# A nanobody on the strands of a Flavobacteriales cupin

The target's only tryptophan lies on a strand within the binding site, in a patch of aliphatic and charged side chains. The target is a cupin domain-containing protein from Flavobacteriales, and the binder is a nanobody, numbered sequentially along its chain. All structures and binding outcomes here are computational estimates, and none has been measured.

Target sequence: MIRYNQLDSLHDSTKSLSVNVLFEGKEGVTRSLQINKDGILAEHITKTDAILICVTGEVVYEDEKNNLKTLKAGDFYKIEPQVKHWVKGIENSQLLLIK

Starting nanobody: QVQLVETGGGLVQPGGSLRLSCAASGFTSNIYYSGWARQVPGKGLEWVSYISSSGATYYQDSVKGRFTISRDNAKSTVYLQMNSLKPEDTAVYYCATLYRDSRSGDAAYSWGQGTQVTVSS

A model of the two together, with the target as the first chain:
């Protein structure tokens, strides 16, 4: 079976964290994220509203406001602007970050 | 589900070293990450270091090169070797594990009781 336009094809599968622009529109940007089982998206702040969507796999979102959210395939989380957060990989995961 | 016992805290002079230990017991096969957070006086809880089940490590920038996290799987114990200690490292250090809670199916933390580290002349 031939598969086209797969998220995992945008990343080196051996990298525990990989981030690429998937689509840049006029008003915002969508990034494709690979976070593997031992991968960590380190502490950072978004300046604008953002949505993190888990497409495959499983990650845990954590932030400085003590939110702890498990995201499995199909789950999403709205990231509050100016809140320090980080994301830990539980299983090899492909995610979208929409701004 | 996972019980954590911390040891190794104490009083040390600047430049000194301490080794913290965190022994885990209970059902340990569902642990994804183990590590150390600290409560600095007058500040919130912050992550210091953690290690994944596959051995990947994370360190807060302020401790990189001075602290080393390691694991002994046979003893179900995680260690934090703290070298070149500074007064700003003074805190209560908590061991923590991120595990899958079988009841909810979600990840959850289990925490130790904390061990005091004081760096002072």
């Amino acid at each position: 079976m031939i598969r086209y336009n797969q998220l995992d094809s945008l990343h080196d599968s051996t990298k525990s964290l990989s981030v690429n622009v998937l689509f840049e529109g006029k008003e915002g940007v969508t990034r494709s994220l690979q976070i593997n089982k031992d991968g960590i998206l380190a502490e950072h702040i978004t300046k604008t509203d953002a949505i993190l969507i888990c497409v495959t796999g499983e990650v845990v979102y954590e932030d400085e406001k003590n939110n702890l959210k498990t995201l499995k395939a199909g789950d999403f989380y709205k990231i509050e602007p100016q809140v320090k957060h980080w994301v830990k990989g539980i299983e090899n995961s492909q995610l979208l970050l929409i701004k | 589900q996972v019980q954590l016992v911390e040891t190794g805290g104490g009083l040390v002079q600047p430049g000194g070293s301490l080794r913290l230990s965190c022994a885990a017991s209970g059902f340990t096969s569902n642990i994804y990450y183990s590590g150390w957070a600290r409560q600095v006086p007058g500040k919130g809880l912050e992550w210091v270091s953690y290690i994944s089940s596959s051995g990947a490590t994370y360190y807060q920038d302020s401790v990189k090169g001075r602290f080393t996290i390691s694991r002994d799987n046979a003893k179900s114990t995680v260690y934090l070797q703290m070298n070149s200690l500074k007064p700003e490292d003074t805190a209560v250090y908590y061991c923590a594990t991120l595990y899958r809670d079988s009841r909810s199916g979600d990840a959850a933390y289990s925490w130790g009781q904390g061990t005091q580290v004081t760096v002072s002349s």

That tryptophan, target W86, packs against the binder's framework W47. Each round makes substitutions in the binder and compares the result with the incumbent, the best design so far.

## CDR1 and its neighbouring loops

Q: Evaluate Y32F in round 1: better binder, worse binder, or equivalent?

A: A better binder, as predicted, and the new incumbent. This CDR1 position packs on target I90 with either ring. Dropping the hydroxyl may suit that nonpolar partner, though the contacts themselves show no difference.

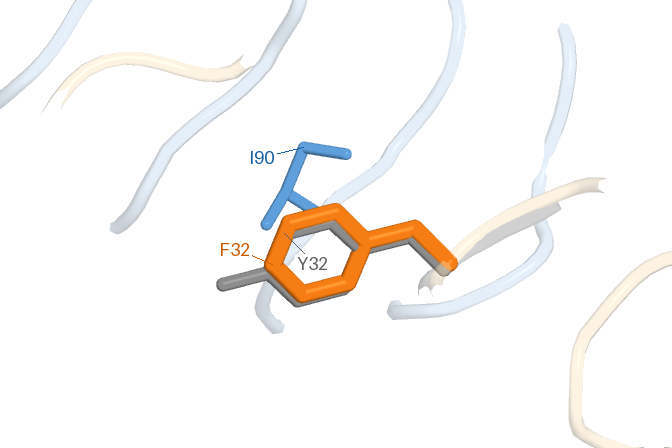
Y32F beside target I90, with the old side chain gray, the new one orange and the target blue. The close-ups each come from a single predicted structure, whose polar contacts are dashed; the text counts only contacts that most of the models share.

Q: Should round 2's Y33G, S54Y, Y58S and D106L be avoided?

A: Yes, predicted binding drops sharply, and the variant finds no reliable pose. In the incumbent, Y33 hydrogen-bonds to the backbone of target G39 and G89 and packs on I40 and K88, none of which a glycine side chain can do. Binder S54's hydrogen bond to target D38, Y58's packing on I40 and D106's salt bridge with K72 are also at stake, so the blame cannot be divided.

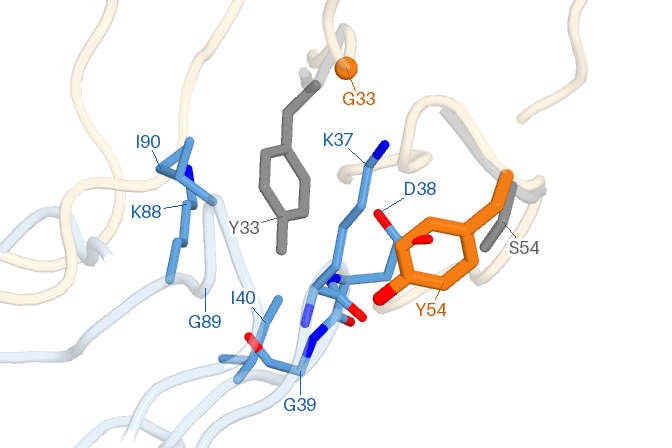
Y33G and S54Y overlaid on the incumbent's pose, near target D38, G39, I40 and K88.

Q: True or false: with Y33Q, R100N, D106S and A108I in round 3, the binder no longer binds as well as the incumbent.

A: True, it is predicted to bind far less well, with no dependable placement. Besides Y33's ring, it gives up two CDR3 charges: R100, which pairs with target E58, and D106, which pairs with target K72. Neutral replacements cannot form those salt bridges.

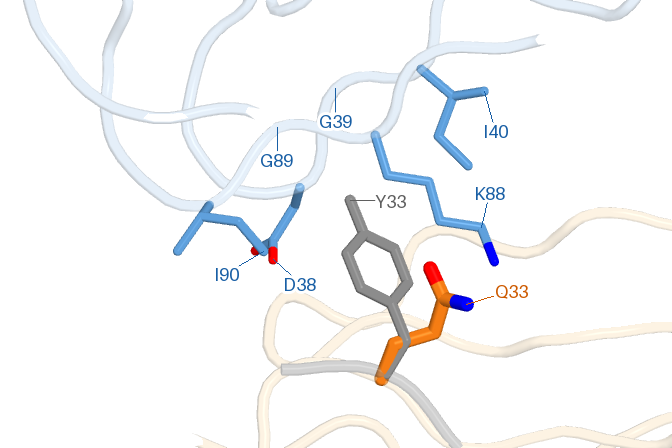
Y33Q overlaid on the incumbent's pose, near target G39, I40, K88 and G89.

## CDR2 and the surrounding contacts

Q: Suppose A56V were present in round 4. Would the binder become poorer?

A: No, it is predicted to be about as good, and the incumbent stays. Alanine at this CDR2 position makes no consistent contact, while valine reaches target D38. A small nonpolar touch on a charged residue seems to add little.

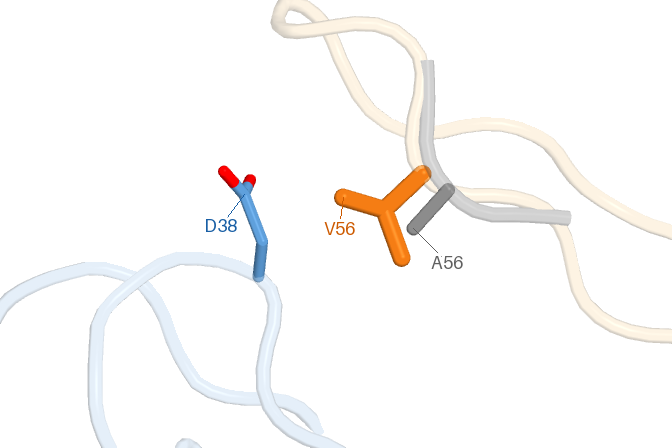
A56V beside target D38.

Q: Evaluate round 5's Y33Q, R100H, G105M and A108S: better, worse, or equivalent?

A: Much worse by prediction, with no convincing pose. Y33 is replaced again, and histidine, shorter and mostly neutral, is an unlikely stand-in for R100 opposite target E58. Binder G105 hydrogen-bonds to target K72 through its backbone, and methionine might disturb that loop shape.

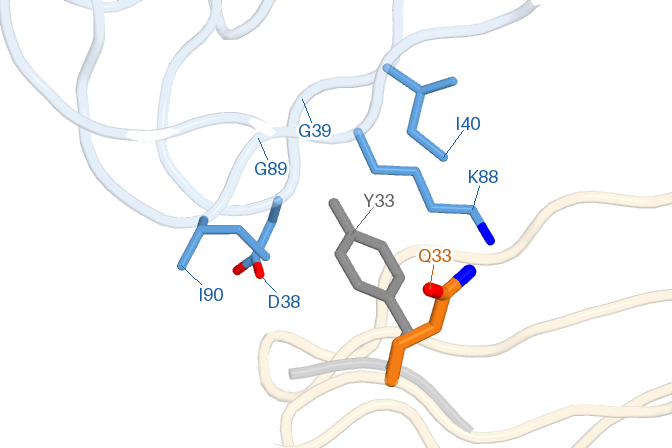
Y33Q on the incumbent's pose, with target G39, I40, K88 and G89.

Q: Should round 6's N30E, S53T, A56V and Y58N be avoided?

A: No, they boost predicted binding, and all four join F32 in the new incumbent. Binder E30 forms a salt bridge with target K37, where asparagine had no stable contact. V56 packs on target D38, N58 keeps tyrosine's contact with I40, and T53 loses serine's faint touch on K37 and D38. The new charge pair is a plausible contributor, but it is not tested alone.

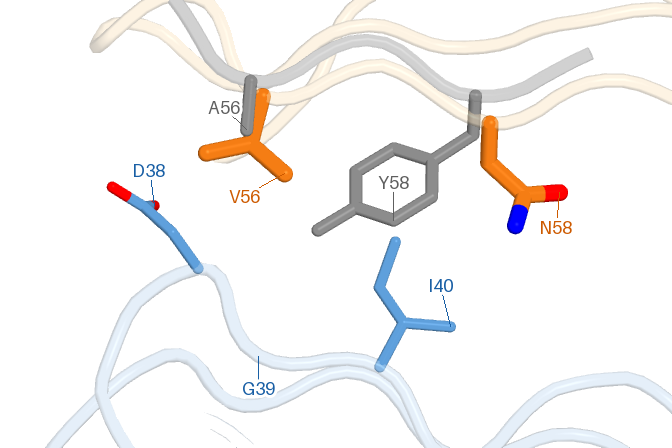
Y58N and A56V beside target D38, G39 and I40.

Q: True or false: with E30N, F32Y, T53S and N58Y in round 7, the binder falls short of the incumbent.

A: True, predicted binding is far weaker. These reversions leave only V56 changed from the start. The salt bridge to target K37 disappears, Y32 still packs on I90, and binder S53 and Y58 merely graze the target. V56 alone apparently cannot sustain the earlier gains.

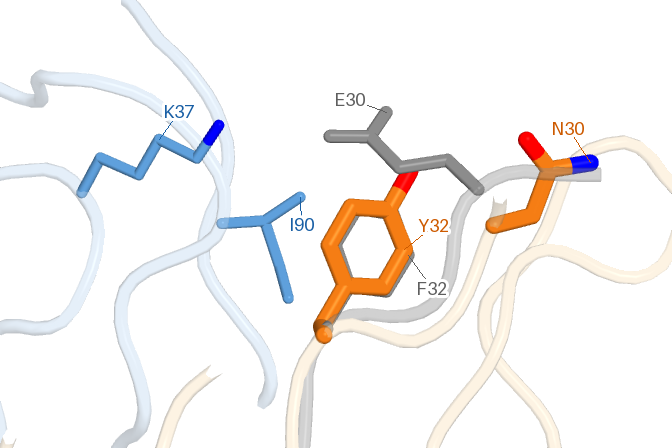
F32Y and E30N beside target I90 and K37.

## The loops around target I40, K88 and I90

Q: Suppose Y33F, V56N, N58D and A107P were present in round 8. Would the binder become poorer?

A: Yes, a poorer one in the prediction. F33 still packs on target I40 and K88 and adds D38, but without a hydroxyl it loses both backbone hydrogen bonds. Binder N56 bonds to target D38's backbone, while D58 only brushes I40 and A42.

In CDR3, proline, which lacks a backbone NH, trades A107's hydrogen bond with target T70 for packing on V60, T70 and I90. Binder G105's bond to K72 and D106's packing on T70 also go. The added packing seems not to repay these combined losses.

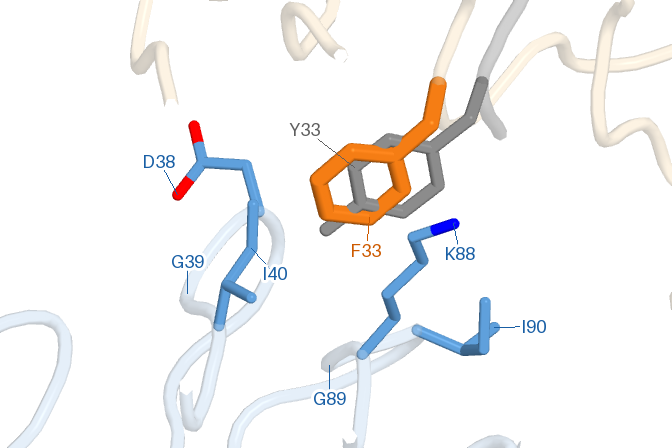
Y33F among target D38, G39, I40, K88 and G89.

Q: Evaluate round 9's Y33L, Y50W, D106Q and Y109H: better, worse, or equivalent?

A: A far worse binder, as modelled. L33 and W50 keep only target K88, both losing I40, and L33 makes no backbone bonds. H109 holds target E62 and L68 but loses the hydrogen bond to K88. Q106 swaps the K72 salt bridge for a bond to T70's backbone. Binder E30 and G105 also lose their partners, and new contacts from S52, L98 and A107 do not compensate.

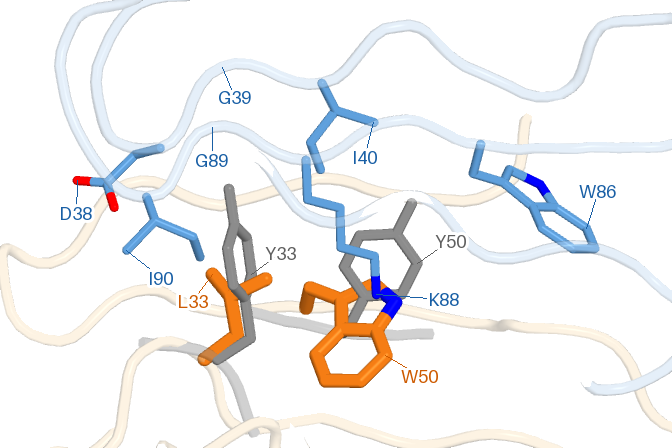
Y33L and Y50W near target I40, W86 and K88.

Q: Should F32V, in round 10, be avoided?

A: Yes, predicted binding falls steeply. Valine still packs on target I90, yet binder E30's salt bridge with K37 and D106's packing on T70 vanish, and R100 no longer lies near target K72. The larger ring may help seat the whole nanobody.

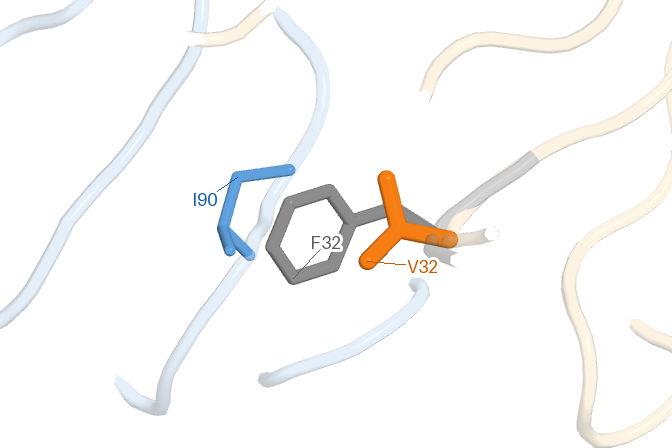
F32V beside target I90.

Q: True or false: with F32S in round 11, the binder no longer matches the incumbent.

A: True, it is expected to bind much less well. Small, polar serine only skims target D38 and I90. Taken with tyrosine and valine, this suggests that position 32 needs both bulk and a nonpolar surface.

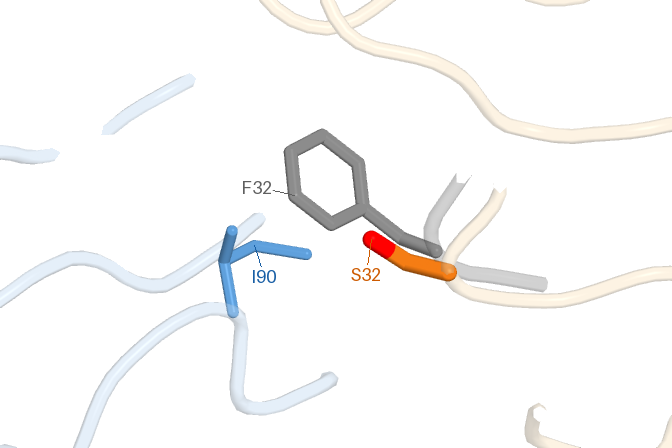
F32S beside target I90.

Q: Suppose Y33F, S52G, R100L and A108L were present in round 12. Would the binder become poorer?

A: Yes, far poorer by prediction, with no trustworthy pose. The variant removes Y33's hydroxyl, the S52 side chain that rests on target D38, and the charge facing target E58. F33 has a pose in round 8, so the other substitutions probably share responsibility.

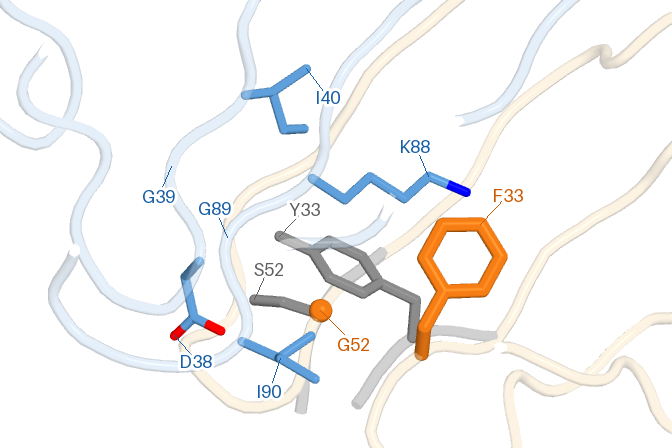
Y33F and S52G overlaid on the incumbent's pose, near target D38, G39 and K88.

## CDR3 and its partner loops

Q: Evaluate A107L in round 13: better, worse, or equivalent?

A: Equivalent in the prediction, so A107 stays. Leucine keeps the backbone hydrogen bond to target T70 and adds packing on V60 and I90. However, binder E30 loses K37 and Y33 loses I40, so gains and losses may cancel.

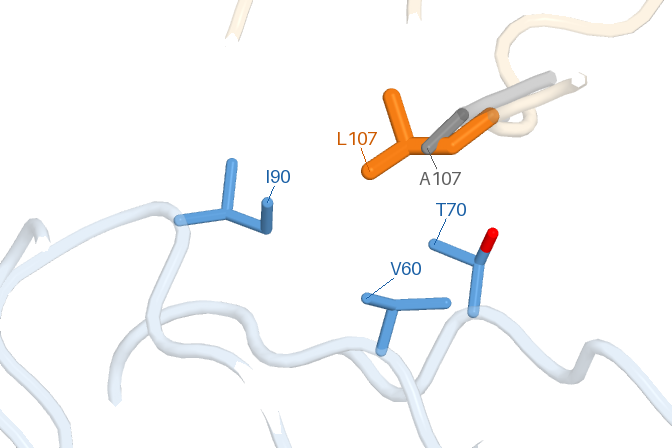
A107L beside target V60, T70 and I90.

Q: Should round 14's E30D, L98I, A108L and Y109F be avoided?

A: Yes, predicted binding drops greatly and the placement becomes uncertain. Though mostly conservative, the set removes the Y109 hydroxyl that bonds to target E62 and K88, and shortens the acid reaching for K37. Binder L98 and A108 have only marginal contacts, but reshaping them could crowd CDR3. No single cause is isolated.

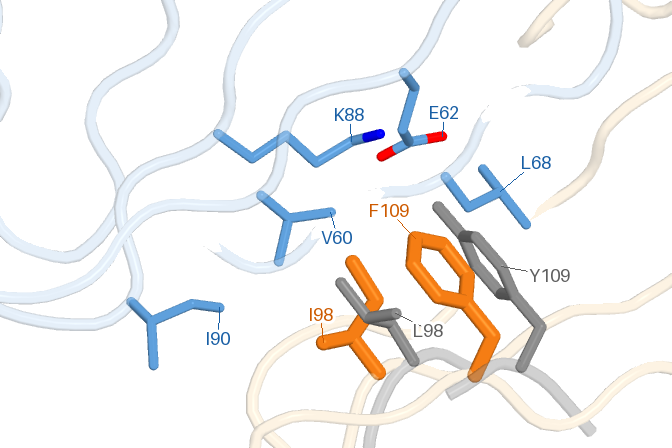
Y109F and L98I near target V60, E62, L68 and K88.

Q: True or false: with Y33V, R100H, D106N and A108L in round 15, the binder does less well than the incumbent.

A: True, and by a wide predicted margin, without a credible pose. Valine lacks Y33's reach and hydroxyl. Asparagine keeps D106's shape but not its charge for target K72, and histidine probably weakens the pairing with target E58.

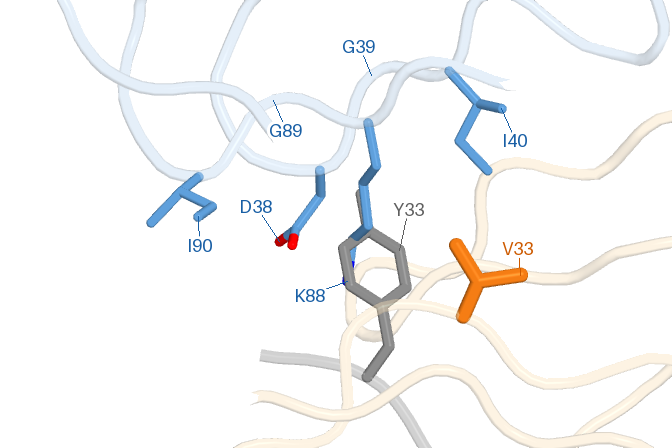
Y33V near target G39, I40, K88 and G89.

Q: Suppose Y50R, S52E, D106L and Y109Q were present in round 16. Would the binder become poorer?

A: Yes, much poorer as computed, with no settled pose. Arginine would face target K88 where Y50 packs, and glutamate would face target D38, so both risk repulsion. D106's charge and the Y109 ring that lies on target E62 and L68 go too.

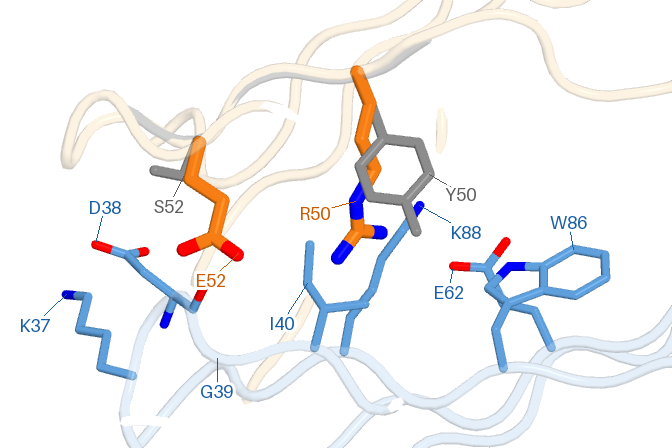
Y50R and S52E overlaid on the incumbent's pose, near target D38, I40 and K88.

## The aromatic residues of CDR1

Q: Evaluate round 17's F32V, Y33E, D106S and Y109I: better, worse, or equivalent?

A: Far worse by prediction, and no binding pose is well supported. Three rings that cover target I90, I40, K88 and L68 are removed, along with the charge facing K72. F32V is already costly alone, so this says little about the other three substitutions.

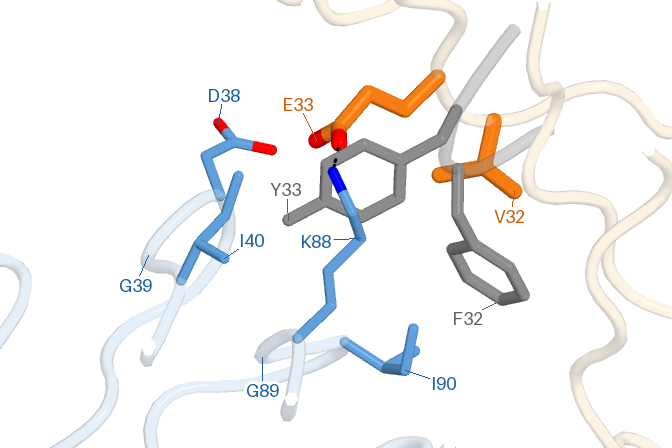
Y33E and F32V near target I40, K88 and I90.

Q: Should Y33Q alone, in round 18, be avoided?

A: Yes, predicted binding drops heavily. Glutamine hydrogen-bonds to and packs on target K88, but loses I40 and the backbone of G39 and G89. Tyrosine's value seems to lie in a rigid ring that packs while positioning its hydroxyl. This substitution may account for much of the loss in rounds 3 and 5.

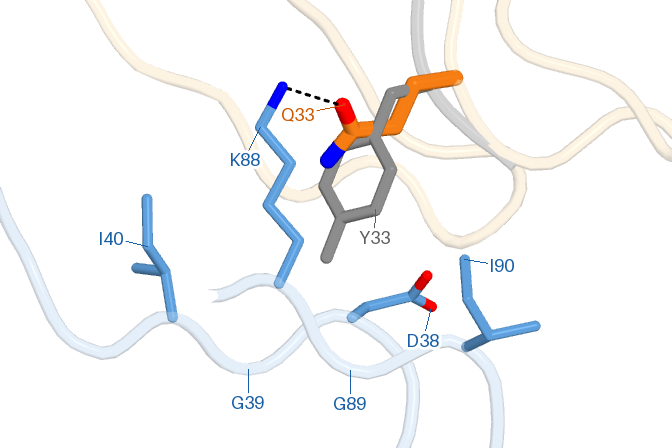
Y33Q beside target G39, I40, K88 and G89.

Q: True or false: with E30N, F32Y, V56S and A107P in round 19, the binder trails the incumbent.

A: True, its predicted binding is much weaker. N30 loses target K37, Y32 stays on I90, and S56 scarcely reaches D38. As in round 8, P107 packs on target V60, T70 and I90, while the backbone bonds to T70 and K72 and D106's packing disappear. That repetition suggests proline distorts this stretch of CDR3.

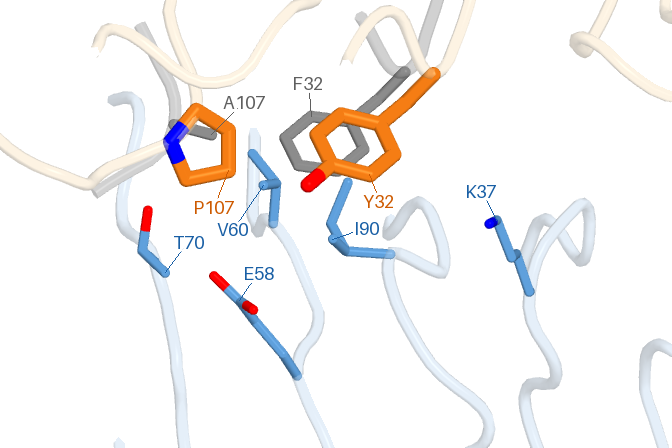
A107P and F32Y near target V60, T70 and I90.

## What this target wants

The best design is the round 6 incumbent, carrying N30E, Y32F, S53T, A56V and Y58N. It is predicted to bind far better than the start, with moderate confidence in its modelled interface.

Final nanobody: QVQLVETGGGLVQPGGSLRLSCAASGFTSEIFYSGWARQVPGKGLEWVSYISTSGVTNYQDSVKGRFTISRDNAKSTVYLQMNSLKPEDTAVYYCATLYRDSRSGDAAYSWGQGTQVTVSS

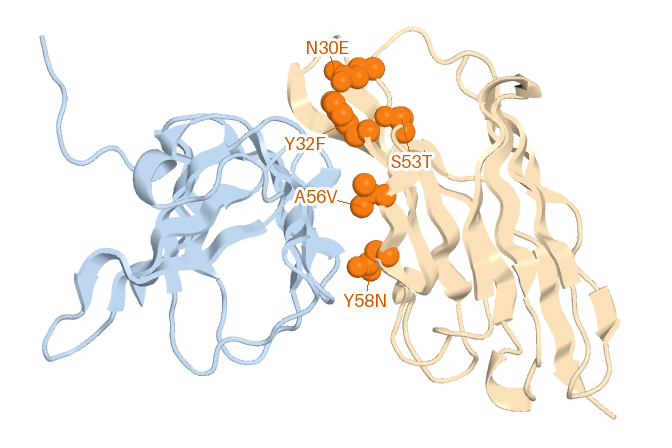
The final complex, with the target pale blue, the binder pale orange and the side chains changed from the start as orange spheres.

The predictions most clearly favor two adjacent binder rings, each tested alone: phenylalanine at 32 against target I90, and tyrosine at 33, packing on I40 and K88 while bonding to the backbone of G39 and G89.

With less certainty, since these change only in groups, they favor keeping binder Y50 on target I40 and K88, and Y109 bonded to E62 and K88. The same goes for complementary charges: binder E30 with target K37, R100 with E58, and D106 with K72. Framework W47 on target W86 is never varied.

Binder position 56 accepts alanine or valine, and 107 accepts alanine or leucine, so extra packing alone brings no clear predicted gain. The predictions argue against shrinking 32 or replacing Y33 and, more tentatively, against proline at 107, neutralizing the CDR3 charges, or placing like charges opposite target D38 and K88.